Biochemist: The target is a putative nucleic acid-binding protein from Verrucomicrobiota.

Its sequence: MVFFDTNILLYAGSNDPKDQEKKVVASDLISALDFSISSQVLQEFISNALGKKSLGLGESNITALIASLSEKQVVPVTLDLIRRAIILRRRFQLSHWDSTILAAAQELGCQTLYSEDFNHGQDYDGVQVVNPFR

The starting minibinder: MLSAFFRPIEREPRRERIRIYSKMLDAALEYADEEEGLELLMELLAALAKVDPELASRYASRVYRRLEGSPRLGSFRRFYRRIRRRARRRRR

The two are predicted to dock like this:
């Protein structure tokens, strides 16, 4: 089981020509791997997709995508998860939002977190970050 | 756009594929009279038709009804007939 950060979904869904190389990489990951996300990842995806016209994603695509993702493991952001994120933030010197992503990956027992934004190859207490765009 | 997200669905058991595609179709139906929405509905209908052509035909009829009076009906009509024909072959 792997965990995807928001940028994996955004690149896979992007219709921006500048994203084409990263889109191929992200699309291959989504097609090949059994992955999980969190409700935070969904909210960030929606906010970026509606806010960035360059991505070329309309409301119909977003609503259908959310319907398809309801069948995946989606970790809710609970108070317990937020409390763990505060600890991780202090321990690993991460932003709060990155810490909630890491906490969600840990809650599901994921061994790999795919993300552009974390330090590639770093291990966070059994969750190894892989930047697939390197 | 959505082909990367749809490919993993094709590995699911038949019952799960039907359920997931139906949820996506239900979510997208209100966008039938929009360019992006109709393109998406056609992709989903084609995918569902491979596994449950009768259900795909029923969804296609719902799209057709939402397009009555719309200039987009012309672009959907050939596709609609193809979906209906596929469902008829399976009934035999």
């Amino acid at each position: 089981m792997v965990f995807f950060d928001t940028n994996i979904l955004l690149y896979a869904g992007s219709n921006d020509p500048k994203d084409q190389e990263k889109k191929v990489v992200a699309s291959d990951l989504i097609s090949a791997l059994d992955f999980s996300i969190s409700s935070q990842v969904l909210q960030e995806f929606i906010s970026n997709a509606l806010g960035k016209k360059s991505l070329g994603l309309g409301e119909s695509n977003i609503t259908a995508l959310i319907a398809s993702l309801s069948e995946k493991q989606v970790v809710p952001v609970t108070l317990d998860l937020i409390r763990r994120a505060i600890i991780l933030r202090r321990r690993f010197q991460l932003s709060h939002w990155d810490s909630t992503i890491l906490a969600a990956a840990q809650e599901l027992g994921c061994q790999t977190l795919y993300s552009e934004d974390f330090n590639h190859g770093q291990d966070y207490d059994g969750v190894q970050v892989v930047n697939p765009f390197r | 756009m959505l082909s990367a997200f749809f490919r993993p669905i094709e590995r699911e058991p038949r019952r799960e594929r039907i359920r997931i595609y139906s949820k996506m179709l239900d979510a997208a139906l209100e966008y039938a009279d929009e360019e992006e929405g109709l393109e998406l509905l056609m992709e989903l209908l084609a995918a569902l038709a491979k596994v449950d052509p009768e259900l795909a035909s029923r969804y296609a009829s719902r799209v057709y009804r939402r397009l009555e009076g719309s200039p987009r009906l012309g672009s959907f009509r050939r596709f609609y007939r193809r979906i209906r024909r596929r469902a008829r072959r399976r009934r035999r």

Structural biologist: Every structure and effect we discuss is computed by prediction, not measured.

Biochemist: Do the replacements F5L and K23I, made together, damage binding?

Structural biologist: They do; predicted binding suffers badly. In the starting binder, Phe5 on helix 1 rests against the target's Leu9, Ala12, Ile30 and Leu65, while Lys23 on helix 2 forms a salt bridge with target Glu71. Leucine offers that hydrophobic patch less surface, and isoleucine has no charge. The variant has no reliable pose, and this round cannot apportion the blame.

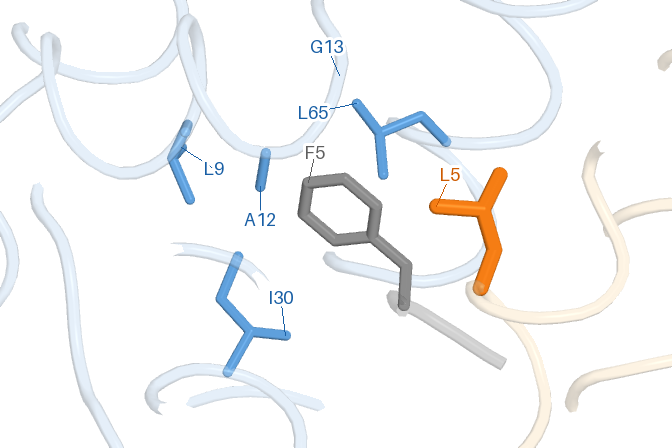
F5L overlaid on the earlier pose near target Leu9, Ile30 and Leu65, with the old side chain gray, the new one orange and target residues blue. Only one of the repeated predictions is pictured each time, with dashes for its possible hydrogen bonds; the text goes by what most predictions agree on, which may be fewer bonds.

Biochemist: Will A27H let the binder engage the target more strongly?

Structural biologist: No, far less strongly, by prediction. Binder Ala27, on helix 2, lies against target Thr63. A bulky, polar ring may not fit where a methyl group sits, though the variant's placement is too uncertain to show that.

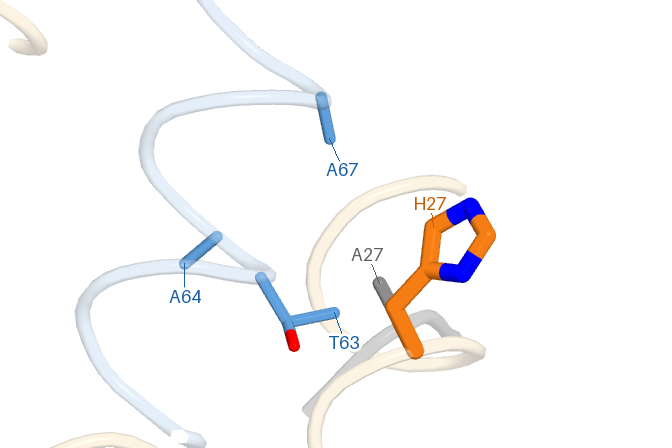
A27H beside target Thr63, Ala64 and Ala67.

Biochemist: Frankly, is K23I on its own bad news?

Structural biologist: Yes, predicted binding falls sharply, and no dependable pose emerges. Isoleucine cannot reproduce the lysine's salt bridge to target Glu71, which suggests that a long, positive side chain matters here. Since K23I is so damaging alone, the first round says little about F5L.

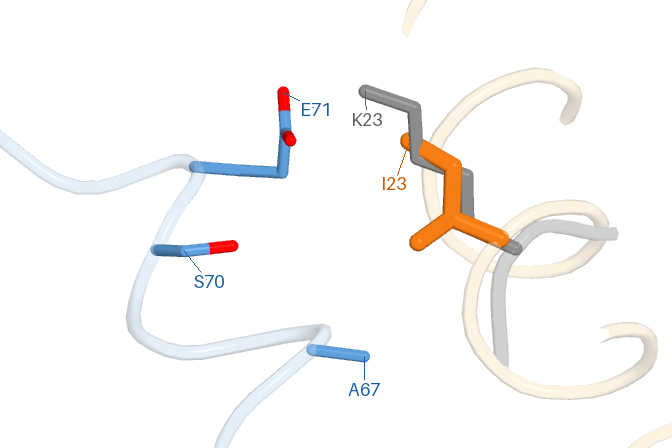
K23I with target Ala67, Ser70 and Glu71.

Biochemist: Tell me whether Y31K raises binding.

Structural biologist: It doesn't; it greatly lowers predicted binding. Binder Tyr31, in the loop after helix 2, lies across target Glu59, Ser60 and Thr63 and hydrogen-bonds to Glu59. Lysine could in principle pair with that glutamate, but the variant finds no convincing pose. Charge is apparently no substitute for the broad ring and its hydroxyl.

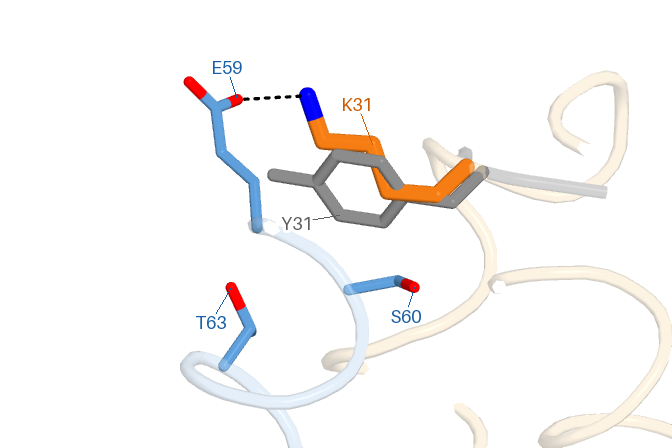
Y31K next to target Glu59, Ser60 and Thr63.

Biochemist: Assess whether G37Y damages binding.

Structural biologist: It does; modelled binding suffers heavily. Binder Gly37, on helix 3, only grazes target Ser60. The variant cannot be placed with confidence, but I suspect there is too little room for a ring where glycine has just a hydrogen.

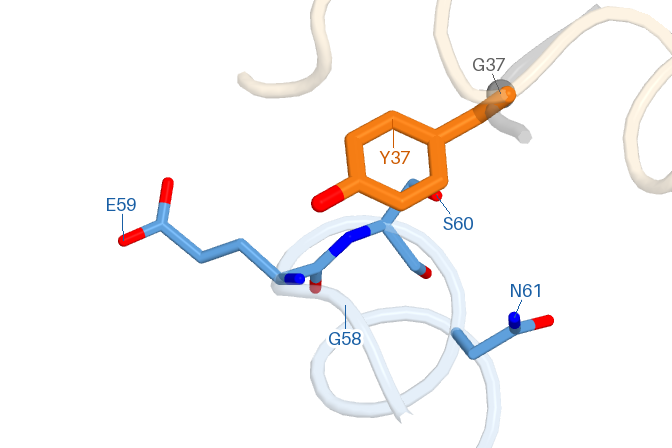
G37Y laid onto the earlier pose, near target Gly58, Glu59, Ser60 and Asn61.

Biochemist: Will F5T with Y31M give a stronger hold?

Structural biologist: No, a much weaker one is predicted, with no trustworthy pose. Threonine is small and polar for the hydrophobic patch around target Ile30 and Leu65, and methionine lacks the hydroxyl that bonds to target Glu59. Losing either aromatic residue could be responsible.

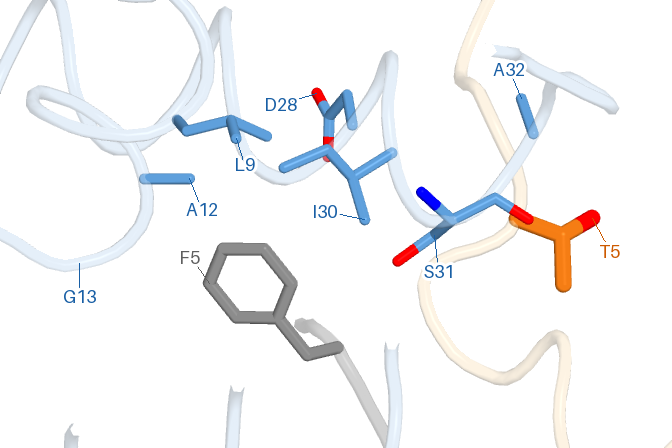
F5T superimposed on the earlier pose, with target residues including Leu9, Ala12 and Ile30.

Biochemist: Is A27L bad news for binding?

Structural biologist: Yes, predicted binding suffers, though less than with histidine. Leucine still meets target Thr63, and binder Phe5 even gains contacts with target Gly13, Ser68 and Leu69. But binder Ile20 and Met24 lose target Ser68, and binder Tyr31 loses Thr63. The extra bulk probably shifts how helix 2 sits, so both replacements at position 27 point to a tight space.

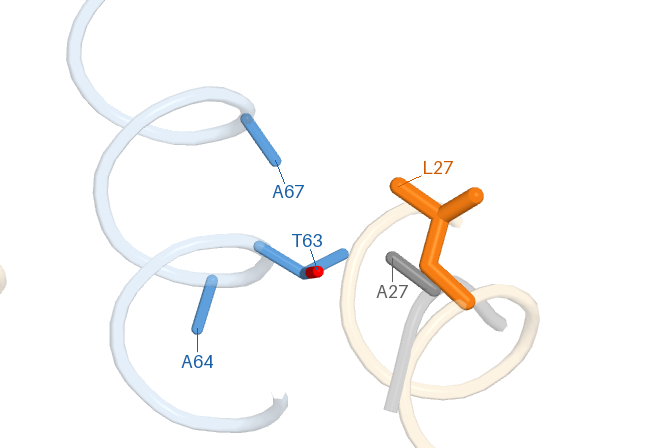
A27L facing target Thr63, Ala64 and Ala67.

Biochemist: Say whether Y31L raises binding.

Structural biologist: It doesn't; computed binding drops steeply, and the pose is uncertain. Leucine supplies neither tyrosine's flat face against target Glu59, Ser60 and Thr63 nor its hydrogen bond. Taken with the lysine result, this suggests that neither charge nor hydrophobicity alone suits this polar spot.

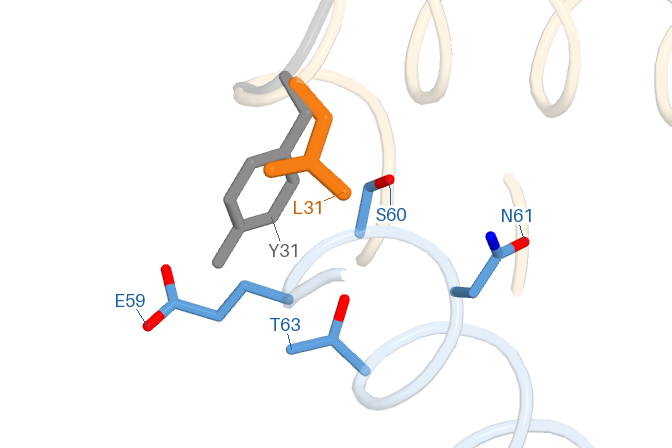
Y31L placed on the earlier pose beside target Glu59, Ser60 and Thr63.

Biochemist: Do F5G and L40M together damage binding?

Structural biologist: They do, severely in the prediction, so the starting design is still the running best. Glycine removes the ring that covers the target's hydrophobic patch and may loosen helix 1. Methionine puts a more flexible chain where binder Leu40, on helix 3, meets target Ser60. There is no reliable pose, and the two effects cannot be separated.

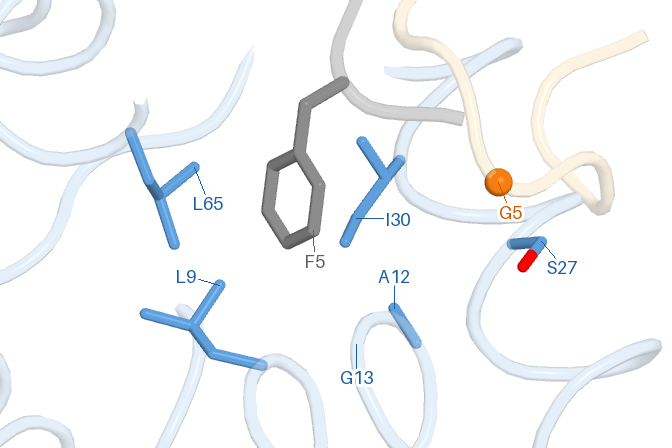
F5G overlaid on the earlier pose, near target Leu9, Ala12, Ile30 and Leu65.

Biochemist: Will A28V let the binder engage more strongly?

Structural biologist: Yes, more strongly, as modelled. Binder Ala28, on helix 2, has no consistent target contact, whereas valine reaches target Ala64. Its extra methyl groups plausibly fill a small hydrophobic gap. Elsewhere, binder Phe5 picks up target Gly13 and Leu69, while binder Ile20 leaves target Ser68. This variant becomes the running best.

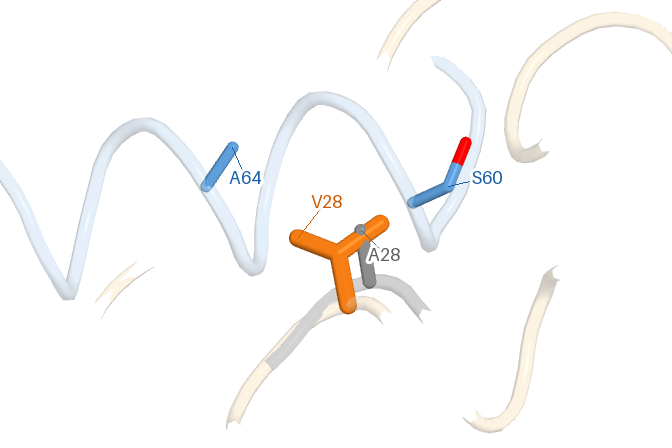
A28V with target Ser60 and Ala64.

Biochemist: Plainly, are M1G and I20T together bad news?

Structural biologist: No, good news: predicted binding rises, and both are carried forward with A28V. In the previous running best, binder Met1 has no stable contact; Gly1 makes a backbone hydrogen bond to target Asn15, perhaps helped by a more flexible terminus. On helix 2, Ile20 leans on target Glu71, while the smaller, polar Thr20 meets target Ser68.

Binder Leu2 also gains target Leu57, and binder Phe6 gains target Ala64 and Leu65. In exchange, Phe5 gives up its added contacts and binder Arg19 loses a salt bridge to Glu71. Neither replacement can take the credit alone.

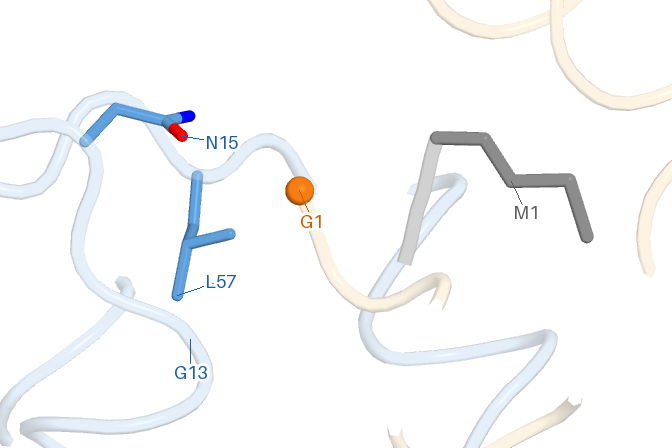
M1G near target Gly13, Asn15 and Leu57, with the old binder laid onto the new pose.

Biochemist: Tell me whether F5W with I9M raises binding.

Structural biologist: It doesn't; it lowers predicted binding a great deal. Tryptophan keeps target Ile30 and Leu65 but loses Leu9 and Ala12. Binder Leu2 comes away from target Leu57 and Leu65, and binder Ala4 loses a backbone hydrogen bond to target Ser31, which binder Arg7 now touches. Binder position 9, also on helix 1, just brushes target Ser68 either way. The larger ring is the likelier culprit, but it isn't tested alone.

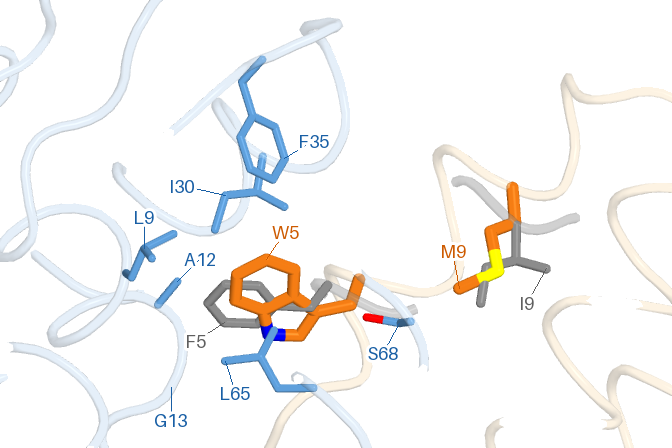
F5W and I9M among target Leu9, Ala12, Ile30, Leu65 and Ser68.

Biochemist: Assess whether L40T damages binding.

Structural biologist: It does; predicted binding suffers. In the running best, binder Leu40 rests on target Asn61, while threonine only skims target Ser60, Asn61 and Ala64. Binder Arg7 gains target Ser31, but binder Ala4 loses its bond there and binder Leu2 loses target Leu65. Helix 3 seems to need leucine's reach.

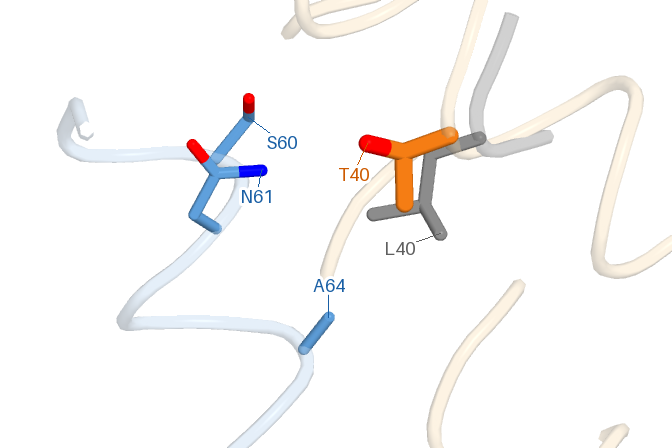
L40T opposite target Ser60, Asn61 and Ala64.

Biochemist: Will L44T and R92Q make the binder engage more strongly?

Structural biologist: No, about as strongly in the prediction, so neither is kept. Binder positions 44, on helix 3, and 92, at the chain's end, make no lasting target contact before or after. Binder Leu2 loses target Leu65 and binder Met24 loses target Ala64, apparently at little cost.

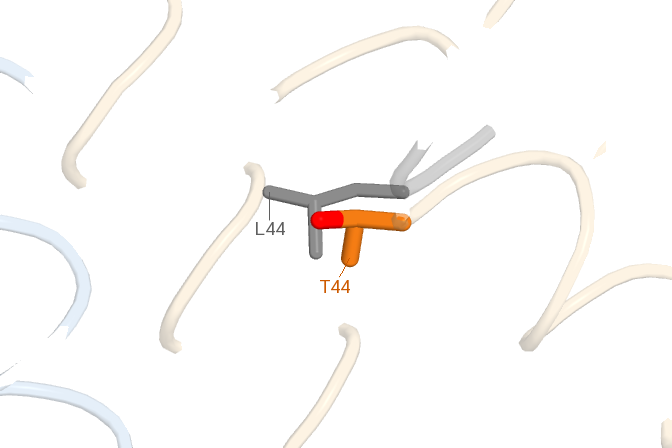
L44T, with no target residue near enough to draw.

Biochemist: Is R62K bad news for binding?

Structural biologist: No, the prediction is neutral, and the running best stands. Binder position 62, on helix 4, has no regular target contact with either side chain, and the replacement preserves the positive charge.

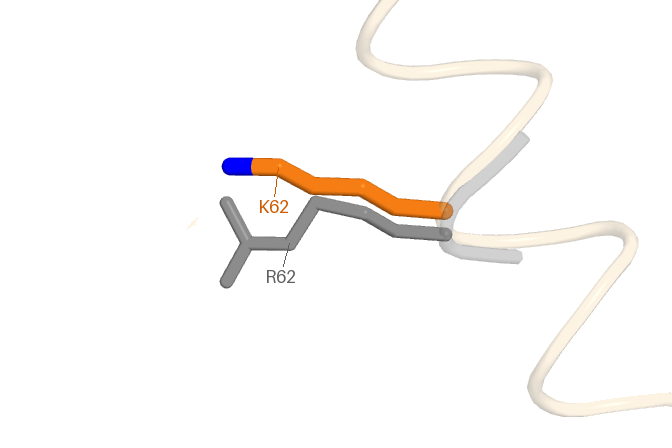
R62K, with no target residue within drawing range.

Biochemist: Say whether F5A with T20L raises binding.

Structural biologist: It doesn't; expected binding is far lower, with no credible pose. Alanine is too short to span target Leu9, Ala12, Ile30 and Leu65, and leucine brings hydrophobic bulk where binder Thr20 meets target Ser68. This fits a need for binder Phe5, though T20L may contribute.

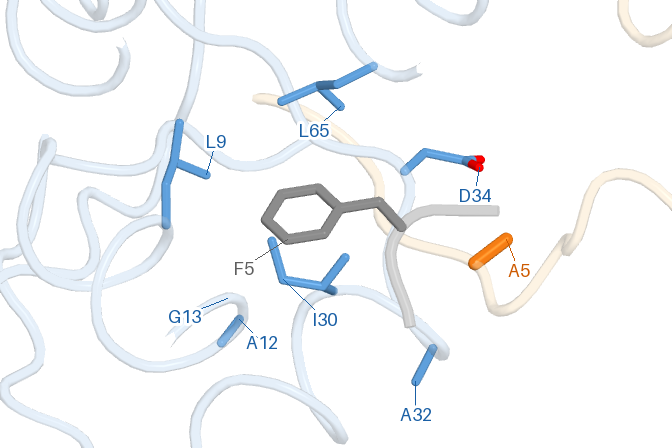
F5A set on the earlier pose, near target Leu9, Ala12, Ile30 and Leu65.

Biochemist: Does P8G damage binding?

Structural biologist: It doesn't; predicted binding improves, and P8G joins the running best. Binder Pro8, on helix 1, presses on target Ser31, while glycine only grazes Ile30 and Ser31, so the local contacts don't explain the gain. Removing a rigid proline may let the helix settle differently. Binder Ala4 gains target Ile30, binder Arg7 gains target Ser31, and binder Arg11 hydrogen-bonds to the backbone of target Ala32. Meanwhile, Ala4 loses its bond to Ser31, and binder Leu2 and Phe5 lose target Leu57 and Leu9, respectively.

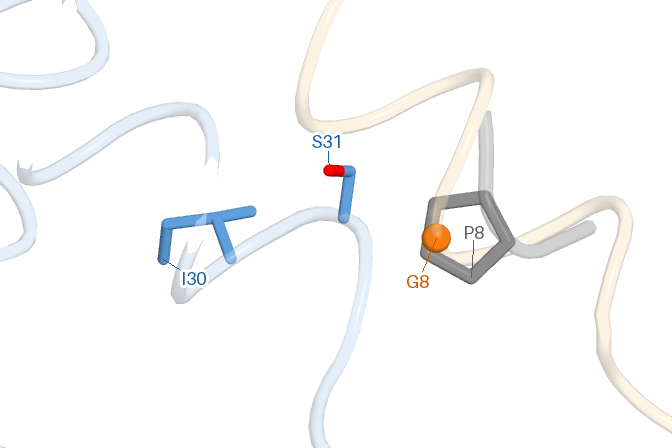
P8G beside target Ile30 and Ser31.

Biochemist: Will R11L let the binder hold the target more strongly?

Structural biologist: No, far less strongly, by prediction, and the pose becomes unreliable. Binder Arg11, on helix 1, lies against target Ala32, hydrogen-bonds to its backbone and forms a salt bridge with target Asp34. A leucine side chain can make neither polar interaction, which probably explains the drop.

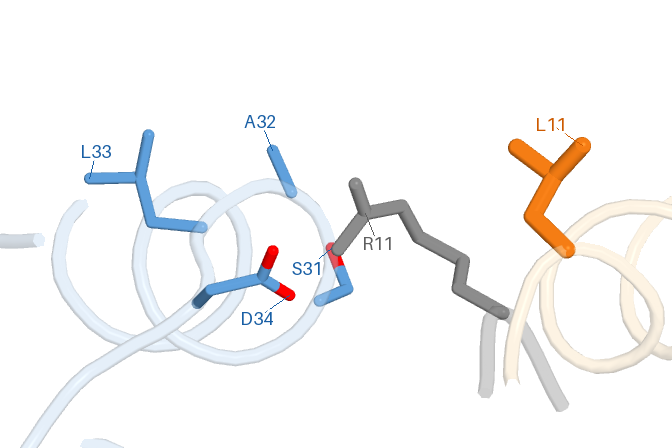
R11L overlaid on the earlier pose, with target Ser31, Ala32, Leu33 and Asp34.

Biochemist: Which design is best overall?

Structural biologist: The one carrying M1G, P8G, I20T and A28V. It is predicted to bind far better than the start, and its interface is modelled with confidence.

Its sequence: GLSAFFRGIEREPRRERIRTYSKMLDAVLEYADEEEGLELLMELLAALAKVDPELASRYASRVYRRLEGSPRLGSFRRFYRRIRRRARRRRR

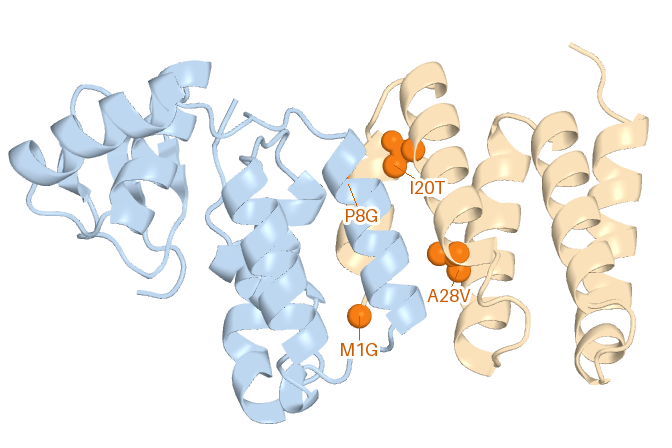
The whole final complex, with the target pale blue, the binder pale orange and the side chains that differ from the start as orange spheres.

Biochemist: So what does this target want from a binder?

Structural biologist: The predictions favor hydrophobic packing bordered by polar contacts. Binder Phe5 covers target Ala12, Ile30 and Leu65, flanked by binder Leu2 and Ala4. Every variant lacking that phenylalanine fares far worse, though each carries a second replacement. Binder Met24 and Val28 cover target Ala64, binder Leu40 reaches target Ser60, and binder Tyr31 lays its ring over target Glu59, Ser60 and Thr63, now hydrogen-bonding to Thr63.

At the acidic edges, they favor long, positive side chains: binder Arg11 for target Asp34, and binder Lys23 for target Glu71, where binder Arg19 supplies the salt bridge in the final design. They also favor glycine over proline at binder position 8, and Gly1 with Thr20 as a pair.

They argue against bulk at binder positions 27 and 37, hydrophobic replacements at 11 and 23, a short polar residue at 40, and giving up either aromatic anchor. Added size seems to pay only where there is room, as with the modest step from alanine to valine at 28.